A lysine on one helix of the target is hydrogen-bonded by several backbone groups from the nanobody's CDR3 loop, beside a surface of leucines, prolines and further basic residues. The target is large subunit ribosomal protein L38e from Pentapetalae. Nothing here is measured: the structures are computed, and the effect of each replacement is inferred from how a model rates the interface.

Target: MVCAENFCSNSCCVLLCNLQPKQIHEIKDFLLTARRPDATSVRIKKSKDVVKFKVRCSKYLYTLCVFDLQKADKLKQPLPPGLSVQDL

Starting nanobody: EVQLVESGGGLVQAGGSLGLSCSASGLTDEVLMSGWYRQAPGKQREFVARIVLDRDTDYADTVKGRFTISRDNAKNTVYLQMNSLKPEDTAVYYCSSLTLDDPTYWGQGTLVTVSS

Predicted structure:
């Protein structure tokens, strides 16, 4: 109820909702999300054992975790050409 | 065993049209993306068109407005309708299917020759 208890909560709540990560569990859902009209960028962060794909949409930041580096490289191929891709 | 078979290639005059098809068999996982690529003699293989999740399409700038990709899920077949063909479109056309769990597969190619 953090957003409800703060008078700036509507602005904070909107910011928190817009900044709150949403976990994507299915590859198909990730690809659909990345092709939404409100998707603006994908950030790809590689760690030792996981690659995270973070899709910025207007309301949420959607995150897909991929634990196979070869599968993660494959997922770059179907991304829409107009989407900004930041490979970290 | 996965097999991709391209067909529909041939000789056509400039300004003409040609439809290619690629049938897939033996796939063990859901197809995320199907695509068409082409390779002219002495050149690197280049992207032509792709269809993602059987709905979203992307095209190379050189073929936009002239080529249309589509897919029939029931037949595991992807199509490339090529209109307003130019001599620059002459190449061996290859199809490919992307899944997460299978290796990248390519067909044997079908030759398209566009004469002026």
């Amino acid at each position: 109820m953090v957003c409800a208890e703060n008078f700036c909560s509507n602005s904070c709540c909107v910011l928190l909702c817009n900044l709150q990560p949403k976990q994507i569990h299915e590859i198909k859902d990730f690809l659909l999300t990345a092709r939404r009209p409100d998707a603006t960028s994908v950030r790809i962060k590689k760690s030792k054992d996981v690659v995270k794909f973070k899709v910025r949409c207007s309301k949420y930041l959607y995150t897909l975790c991929v634990f196979d580096l070869q599968k993660a490289d494959k997922l770059k191929q179907p991304l829409p050409p107009g989407l900004s891709v930041q490979d970290l | 065993e996965v097999q991709l078979v391209e067909s529909g290639g041939g000789l056509v005059q400039a300004g003409g049209s040609l439809g290619l098809s690629c049938s897939a068999s033996g796939l063990t996982d859901e197809v995320l993306m199907s695509g068409w690529y082409r390779q002219a003699p002495g050149k690197q293989r280049e992207f032509v068109a792709r269809i993602v999740l059987d709905r979203d399409t992307d095209y190379a700038d050189t073929v936009k407005g002239r080529f249309t990709i589509s897919r029939d899920n029931a037949k595991n077949t992807v199509y490339l309708q090529m209109n307003s063909l130019k001599p620059e479109d002459t190449a061996v056309y290859y199809c490919s299917s992307l899944t997460l769990d299978d290796p990248t597969y390519w067909g044997q190619g079908t030759l398209v020759t566009v004469s002026s």

Numbering is sequential along each chain, not by an antibody scheme. Each candidate is made from the incumbent, the best design so far, and compared with it.

Binder D56, in CDR2, rests against target R35. What do you predict D56Y does to complex formation?

Result: Complex formation is predicted to be favoured, and this candidate becomes the incumbent. Y56 touches target L32 as well as R35, while binder V52 and R55 lose their packing on R35 and L32 respectively. The ring probably suits a surface formed by a leucine and an arginine's long stem.

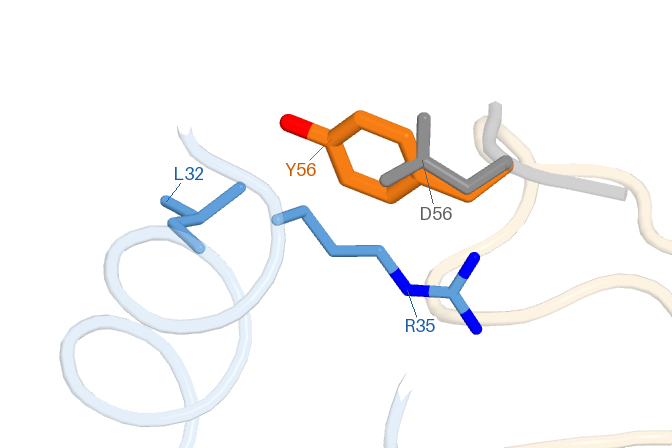
D56Y beside target L32 and R35, with the old side chain gray, the new one orange and target residues blue. Here and below, any dashes link polar atoms that lie close in one sampled model; only those that persist from model to model count as bonds in the text.

In CDR3, binder L100 packs against target I27, K71 and L75, and both L100 and D102 bond to target K74 through their backbones. What do L100Y and D102S together do to binding?

Result: They enhance predicted binding, and both are carried forward. Y100 and S102 keep the same partners; binder L32 gains target I27, and binder E30 loses its salt bridge to target K28. Tyrosine may fill the patch better, but the credit cannot be divided between the replacements.

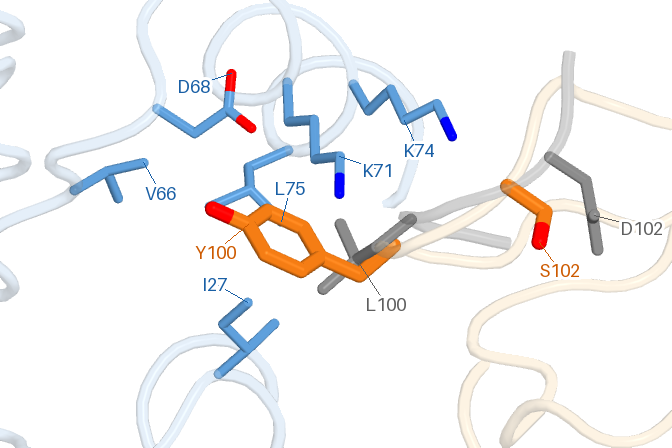
L100Y and D102S with target I27, K71, K74 and L75.

Binder L53, in CDR2, lies on target K28, L31 and L32. How does L53F change binding?

Result: It erodes predicted binding, and the incumbent stays. F53 touches the same residues and the E30 salt bridge returns, so the contacts do not explain the loss.

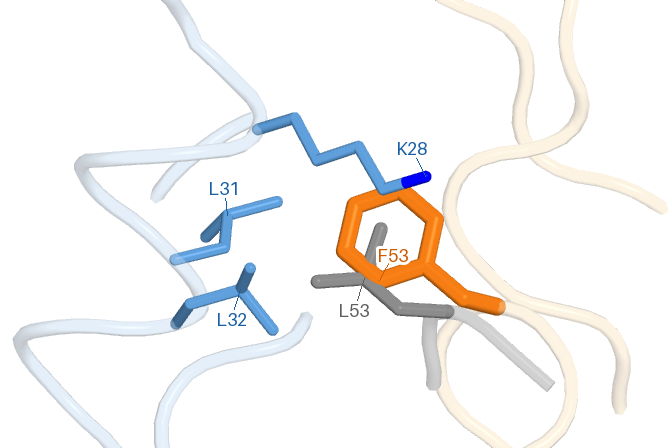
L53F against target K28, L31 and L32.

Binder S102 bonds to target K74 through its backbone, and P103 only grazes that lysine. Would you expect S102Y with P103G to loosen or tighten the hold?

Result: The modelled hold loosens greatly, and the pair is dropped. Y102 reaches target I27, K71 and L75, G103 makes no lasting contact, and several CDR1 and CDR2 contacts disappear. A second ring competing for Y100's patch, or a loop made floppier by glycine, could be responsible.

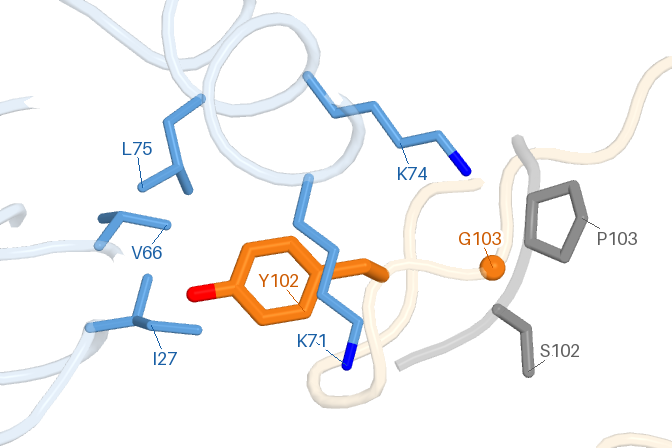
S102Y and P103G near target I27, K71, K74 and L75, with the old binder laid onto the new pose.

Binder Y100 covers target I27, K71 and L75. Does Y100V give a stronger binder, a weaker binder or no change?

Result: A weaker binder is predicted, so Y100 stays. V100 keeps I27, K71 and the backbone bond to K74 but loses L75. Valine seems too short to span the patch.

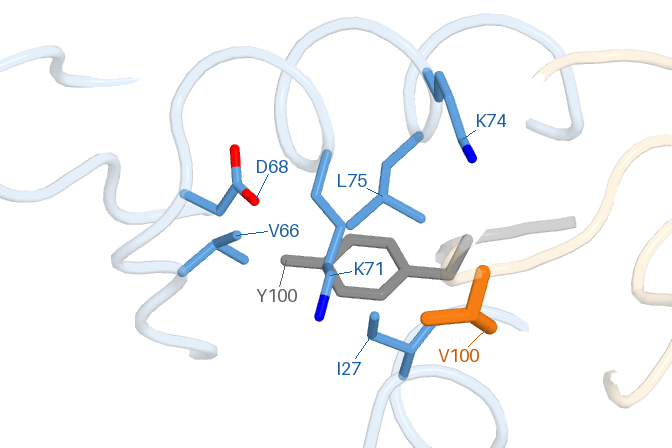
Y100V with target I27, K71, K74 and L75.

Binder L98, in CDR3, sits against target K74, Q77 and P78. What is your forecast for complex formation with L98T?

Result: It is predicted to be strongly disfavoured, and the candidate is set aside. T98 only brushes K74 and Q77, and binder R50 loses its bond to the backbone of target L79. A small polar side chain probably leaves this surface uncovered.

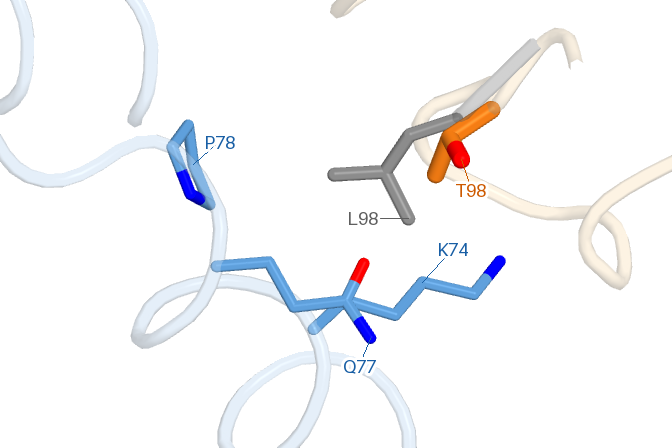
L98T beside target K74, Q77 and P78.

From the same L98, on target K74, Q77 and P78, what does L98F do to binding?

Result: It enhances computed binding, and F98 joins the incumbent. The partners are unchanged, although binder L32 and V52 lose their packing on target I27 and P78 respectively. A broad ring plausibly covers the proline and the neighbouring side-chain stems better than leucine does.

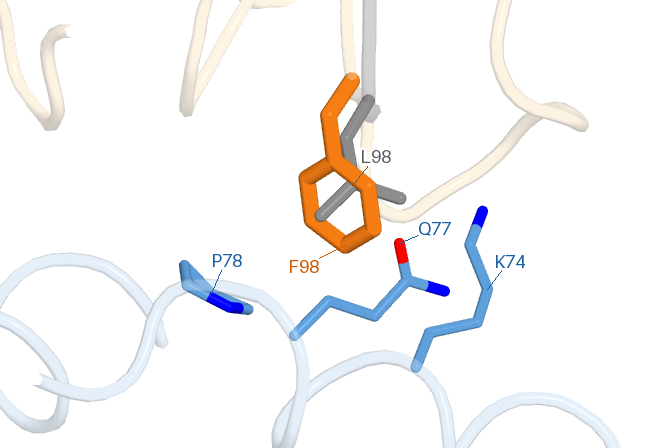
L98F against target K74, Q77 and P78.

Binder V52, in CDR2, now only skims target R35 and P78, while L53 lies on target K28, L31 and L32. How do V52L and L53F together change binding?

Result: They leave predicted binding about as is, and neither is kept. L52 packs against target L31 and R35, F53 has leucine's partners, and binder M33 loses target Q77. The added packing at 52 may offset a cost at 53.

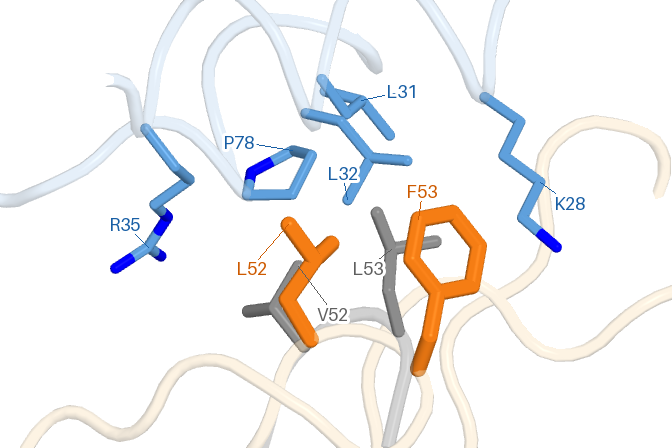
V52L and L53F with target K28, L31, L32, R35 and P78.

With F98 in place and binder L53 still on target K28, L31 and L32, would L53F alone tighten or loosen the hold?

Result: It is predicted to loosen, so L53 remains. Again the contacts are the same; perhaps the rigid ring fits this helix face less well than a branched chain.

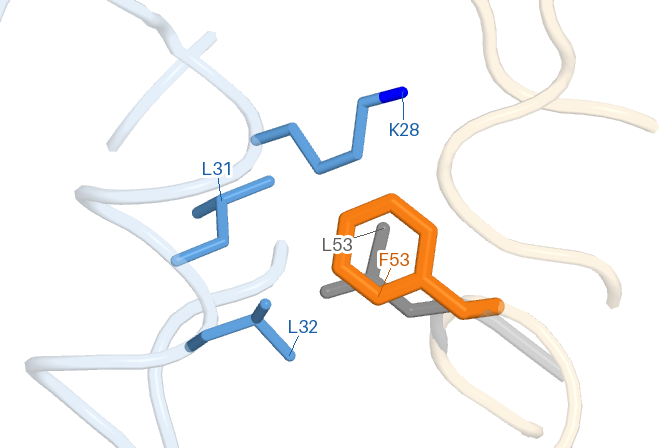
L53F beside target K28, L31 and L32.

Binder Y56 lies across target L32 and R35. Where does Y56E belong: stronger, weaker or unchanged?

Result: Weaker, by prediction, and the tyrosine stays. E56 touches R35 but not L32, as the original aspartate did. Covering the leucine appears to be worth more here than offering the arginine an opposite charge.

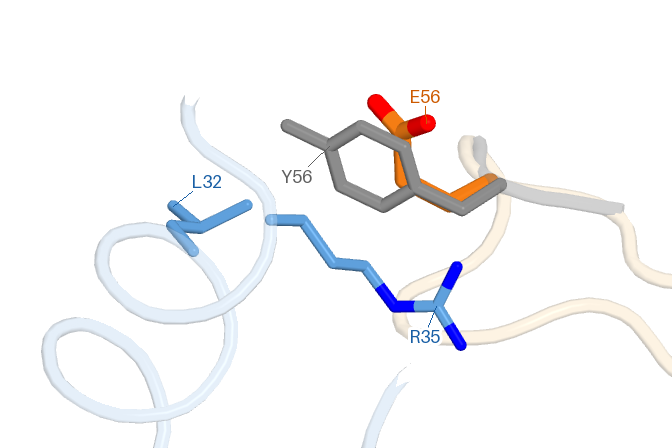
Y56E with target L32 and R35.

Binder R55, in CDR2, makes only glancing contact with target L32. How should R55G affect complex formation?

Result: Complex formation is predicted to be heavily disfavoured, and R55 is retained. G55 has no stable contact, binder L32 shifts from target L31 to K74 and L75, and binder R50 loses its bond to target L79. These distant changes suggest that glycine alters the loop and the way the nanobody sits.

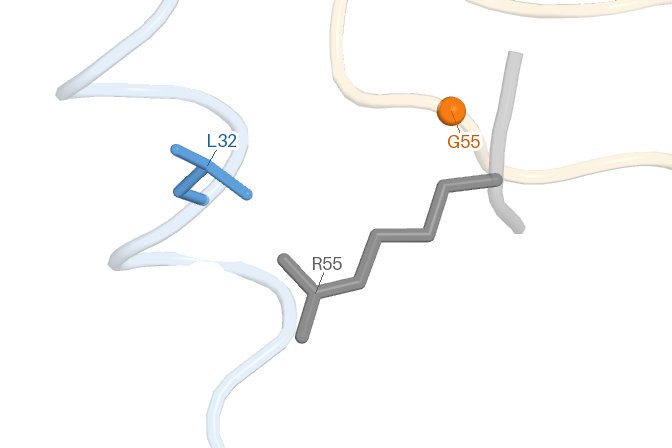
R55G near target L32.

Binder D54, in CDR2, has no lasting contact with the target. What does D54M do to binding?

Result: It leaves modelled binding about the same, and the incumbent stands. M54 also stays clear of the target, which probably explains the indifference.

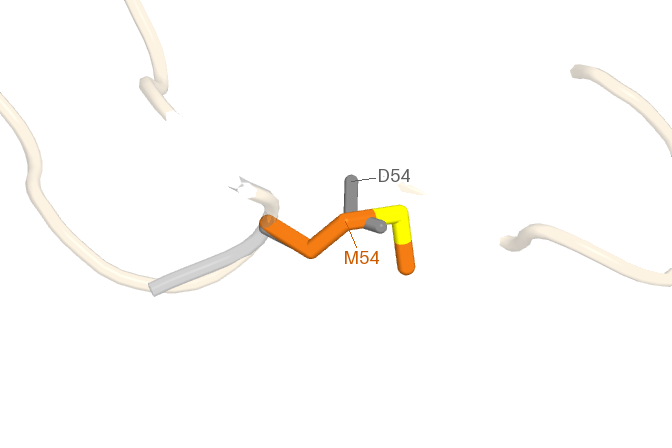
D54M, with no target residue close enough to be drawn.

Binder L53 rests on target K28, L31 and L32, and Y100 on target I27, K71 and L75. Briefly, how do L53S and Y100L change binding?

Result: They erode predicted binding, and neither is adopted. S53 merely grazes K28 and L31. L100 keeps the patch and touches target K74 but loses the backbone bond to it. Reduced nonpolar cover at either position could account for the decline.

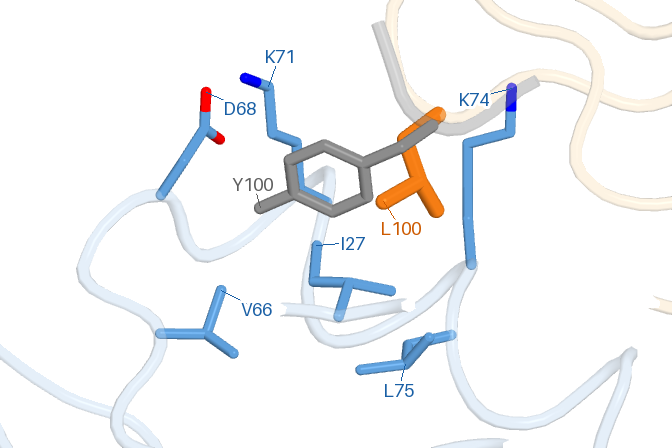
Y100L with target I27, K71, K74 and L75.

Binder R50, in CDR2, bonds to the backbone of target Q77 and L79 and packs against P78, despite lying near the like charge of target R35. Would you expect R50Q to loosen or tighten the hold?

Result: The computed hold loosens, and R50 stays. Q50 has only faint contact with those residues. The arginine's reach and hydrogen bonds apparently outweigh any repulsion.

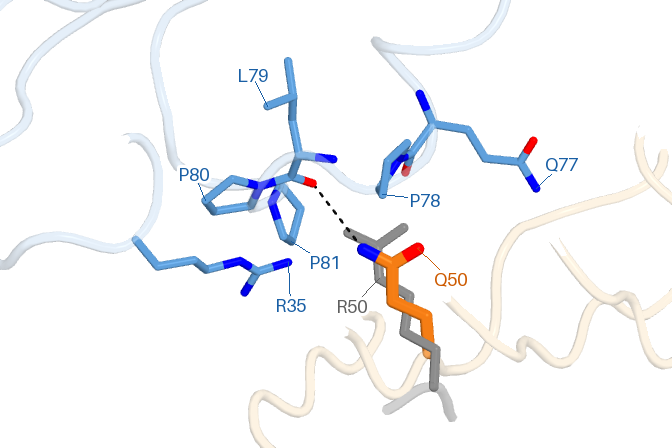
R50Q near target R35, Q77, P78 and L79.

Binder L53 contacts target K28, L31 and L32, while D54 stands apart from the target. Is L53F with D54M stronger, weaker or no different?

Result: A much weaker binder is predicted, and the pair is discarded. F53 keeps the same partners, M54 finds none, and binder L32 loses target L31. The drop exceeds what the single replacements suggest, and the contacts say little about why.

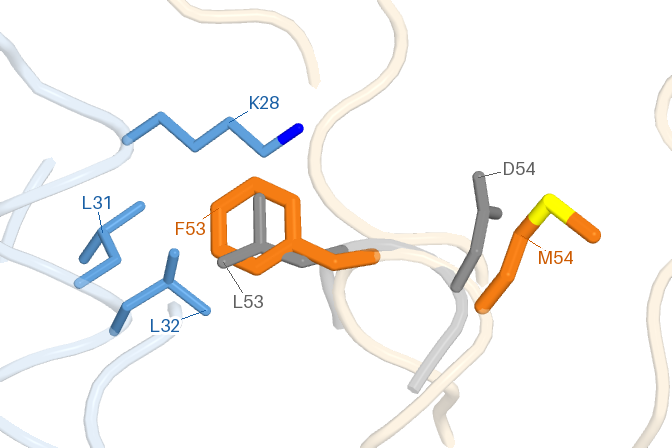
L53F and D54M with target K28, L31 and L32.

Binder Y100 spans target I27, K71 and L75 and bonds to K74. What do you predict for complex formation with Y100G?

Result: It is predicted to be sharply disfavoured, leaving the incumbent in place. G100 hardly touches I27 and K71, the bond to K74 goes, and binder R50, Y56 and F98 lose contacts too. Together with valine, this suggests that the patch needs a large side chain.

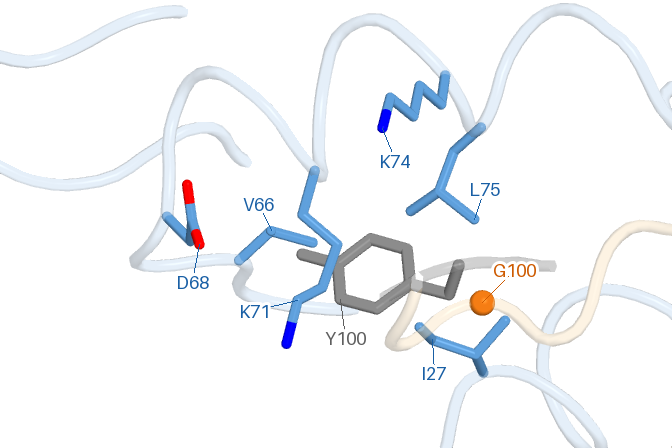
Y100G with target I27, K71, K74 and L75.

Binder T99, in CDR3, meets the target through a backbone bond to K74. What does T99G do to binding?

Result: It greatly impairs predicted binding, so T99 is kept. The bond survives, but binder F98 loses target Q77, and Y100 loses target K71 and its own bond to K74. Threonine may hold the loop in a shape that positions both rings.

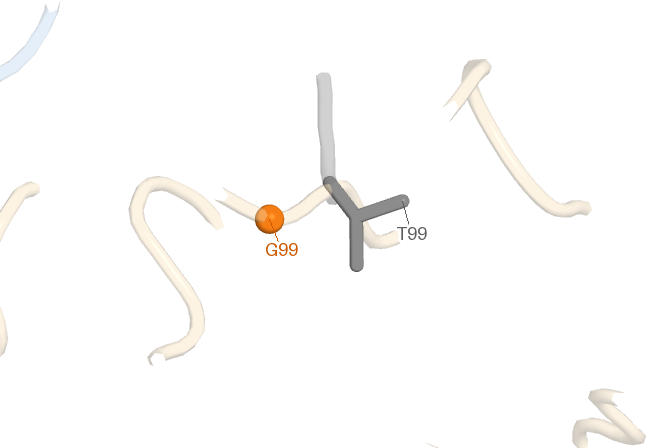
T99G, with no target residue close enough to be drawn.

Starting again from binder T99 and its backbone bond to target K74, how does T99W change binding?

Result: It severely erodes predicted binding and is not carried forward. The bond again survives, but binder Y100 loses target K71 and L75, and D101 loses its backbone bond to K71. Since both a tiny and a bulky residue disturb the neighbours, threonine's compact, branched shape probably supports the loop.

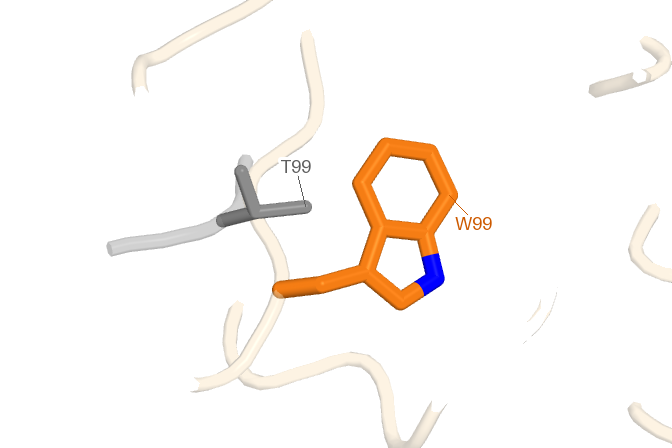
T99W, with no target residue near enough to be shown.

The best design overall carries D56Y, L98F, L100Y and D102S. It is predicted to bind far better than the starting nanobody, and its interface is modelled with confidence.

Final nanobody: EVQLVESGGGLVQAGGSLGLSCSASGLTDEVLMSGWYRQAPGKQREFVARIVLDRYTDYADTVKGRFTISRDNAKNTVYLQMNSLKPEDTAVYYCSSFTYDSPTYWGQGTLVTVSS

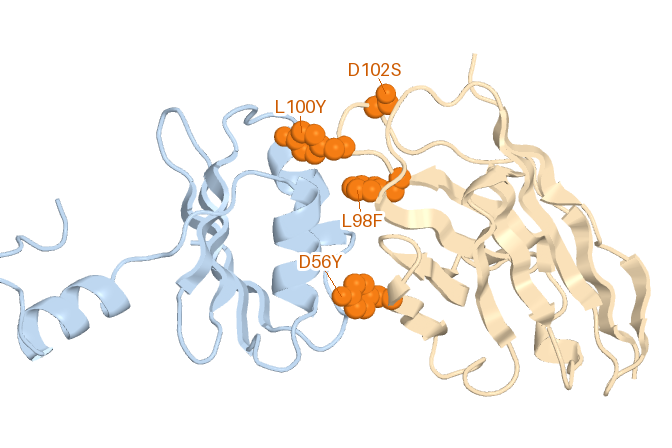
The whole final complex, with the target pale blue, the binder pale orange and side chains that differ from the start as orange spheres.

What does this target want from a binder? The predictions favour aromatic cover in three places: Y56 on target L32 and R35, F98 on target K74, Q77 and P78, and Y100 on target I27, K71 and L75, though Y100's gain came together with D102S. They favour leucine at binder 53 against target K28, L31 and L32, arginine at 50 to reach the target backbone at Q77 and L79, and threonine at 99 within the stretch of CDR3 that bonds to target K74. Binder D58 and D101 form salt bridges with target R35 and K71, but their value is untested.

The predictions argue against small side chains at binder 98 and 100, an acid at 56, phenylalanine at 53, glycine or tryptophan at 99, and the pairing of Y102 with G103. They also disfavour glycine at 55, a reminder that a residue with little target contact may still shape the interface.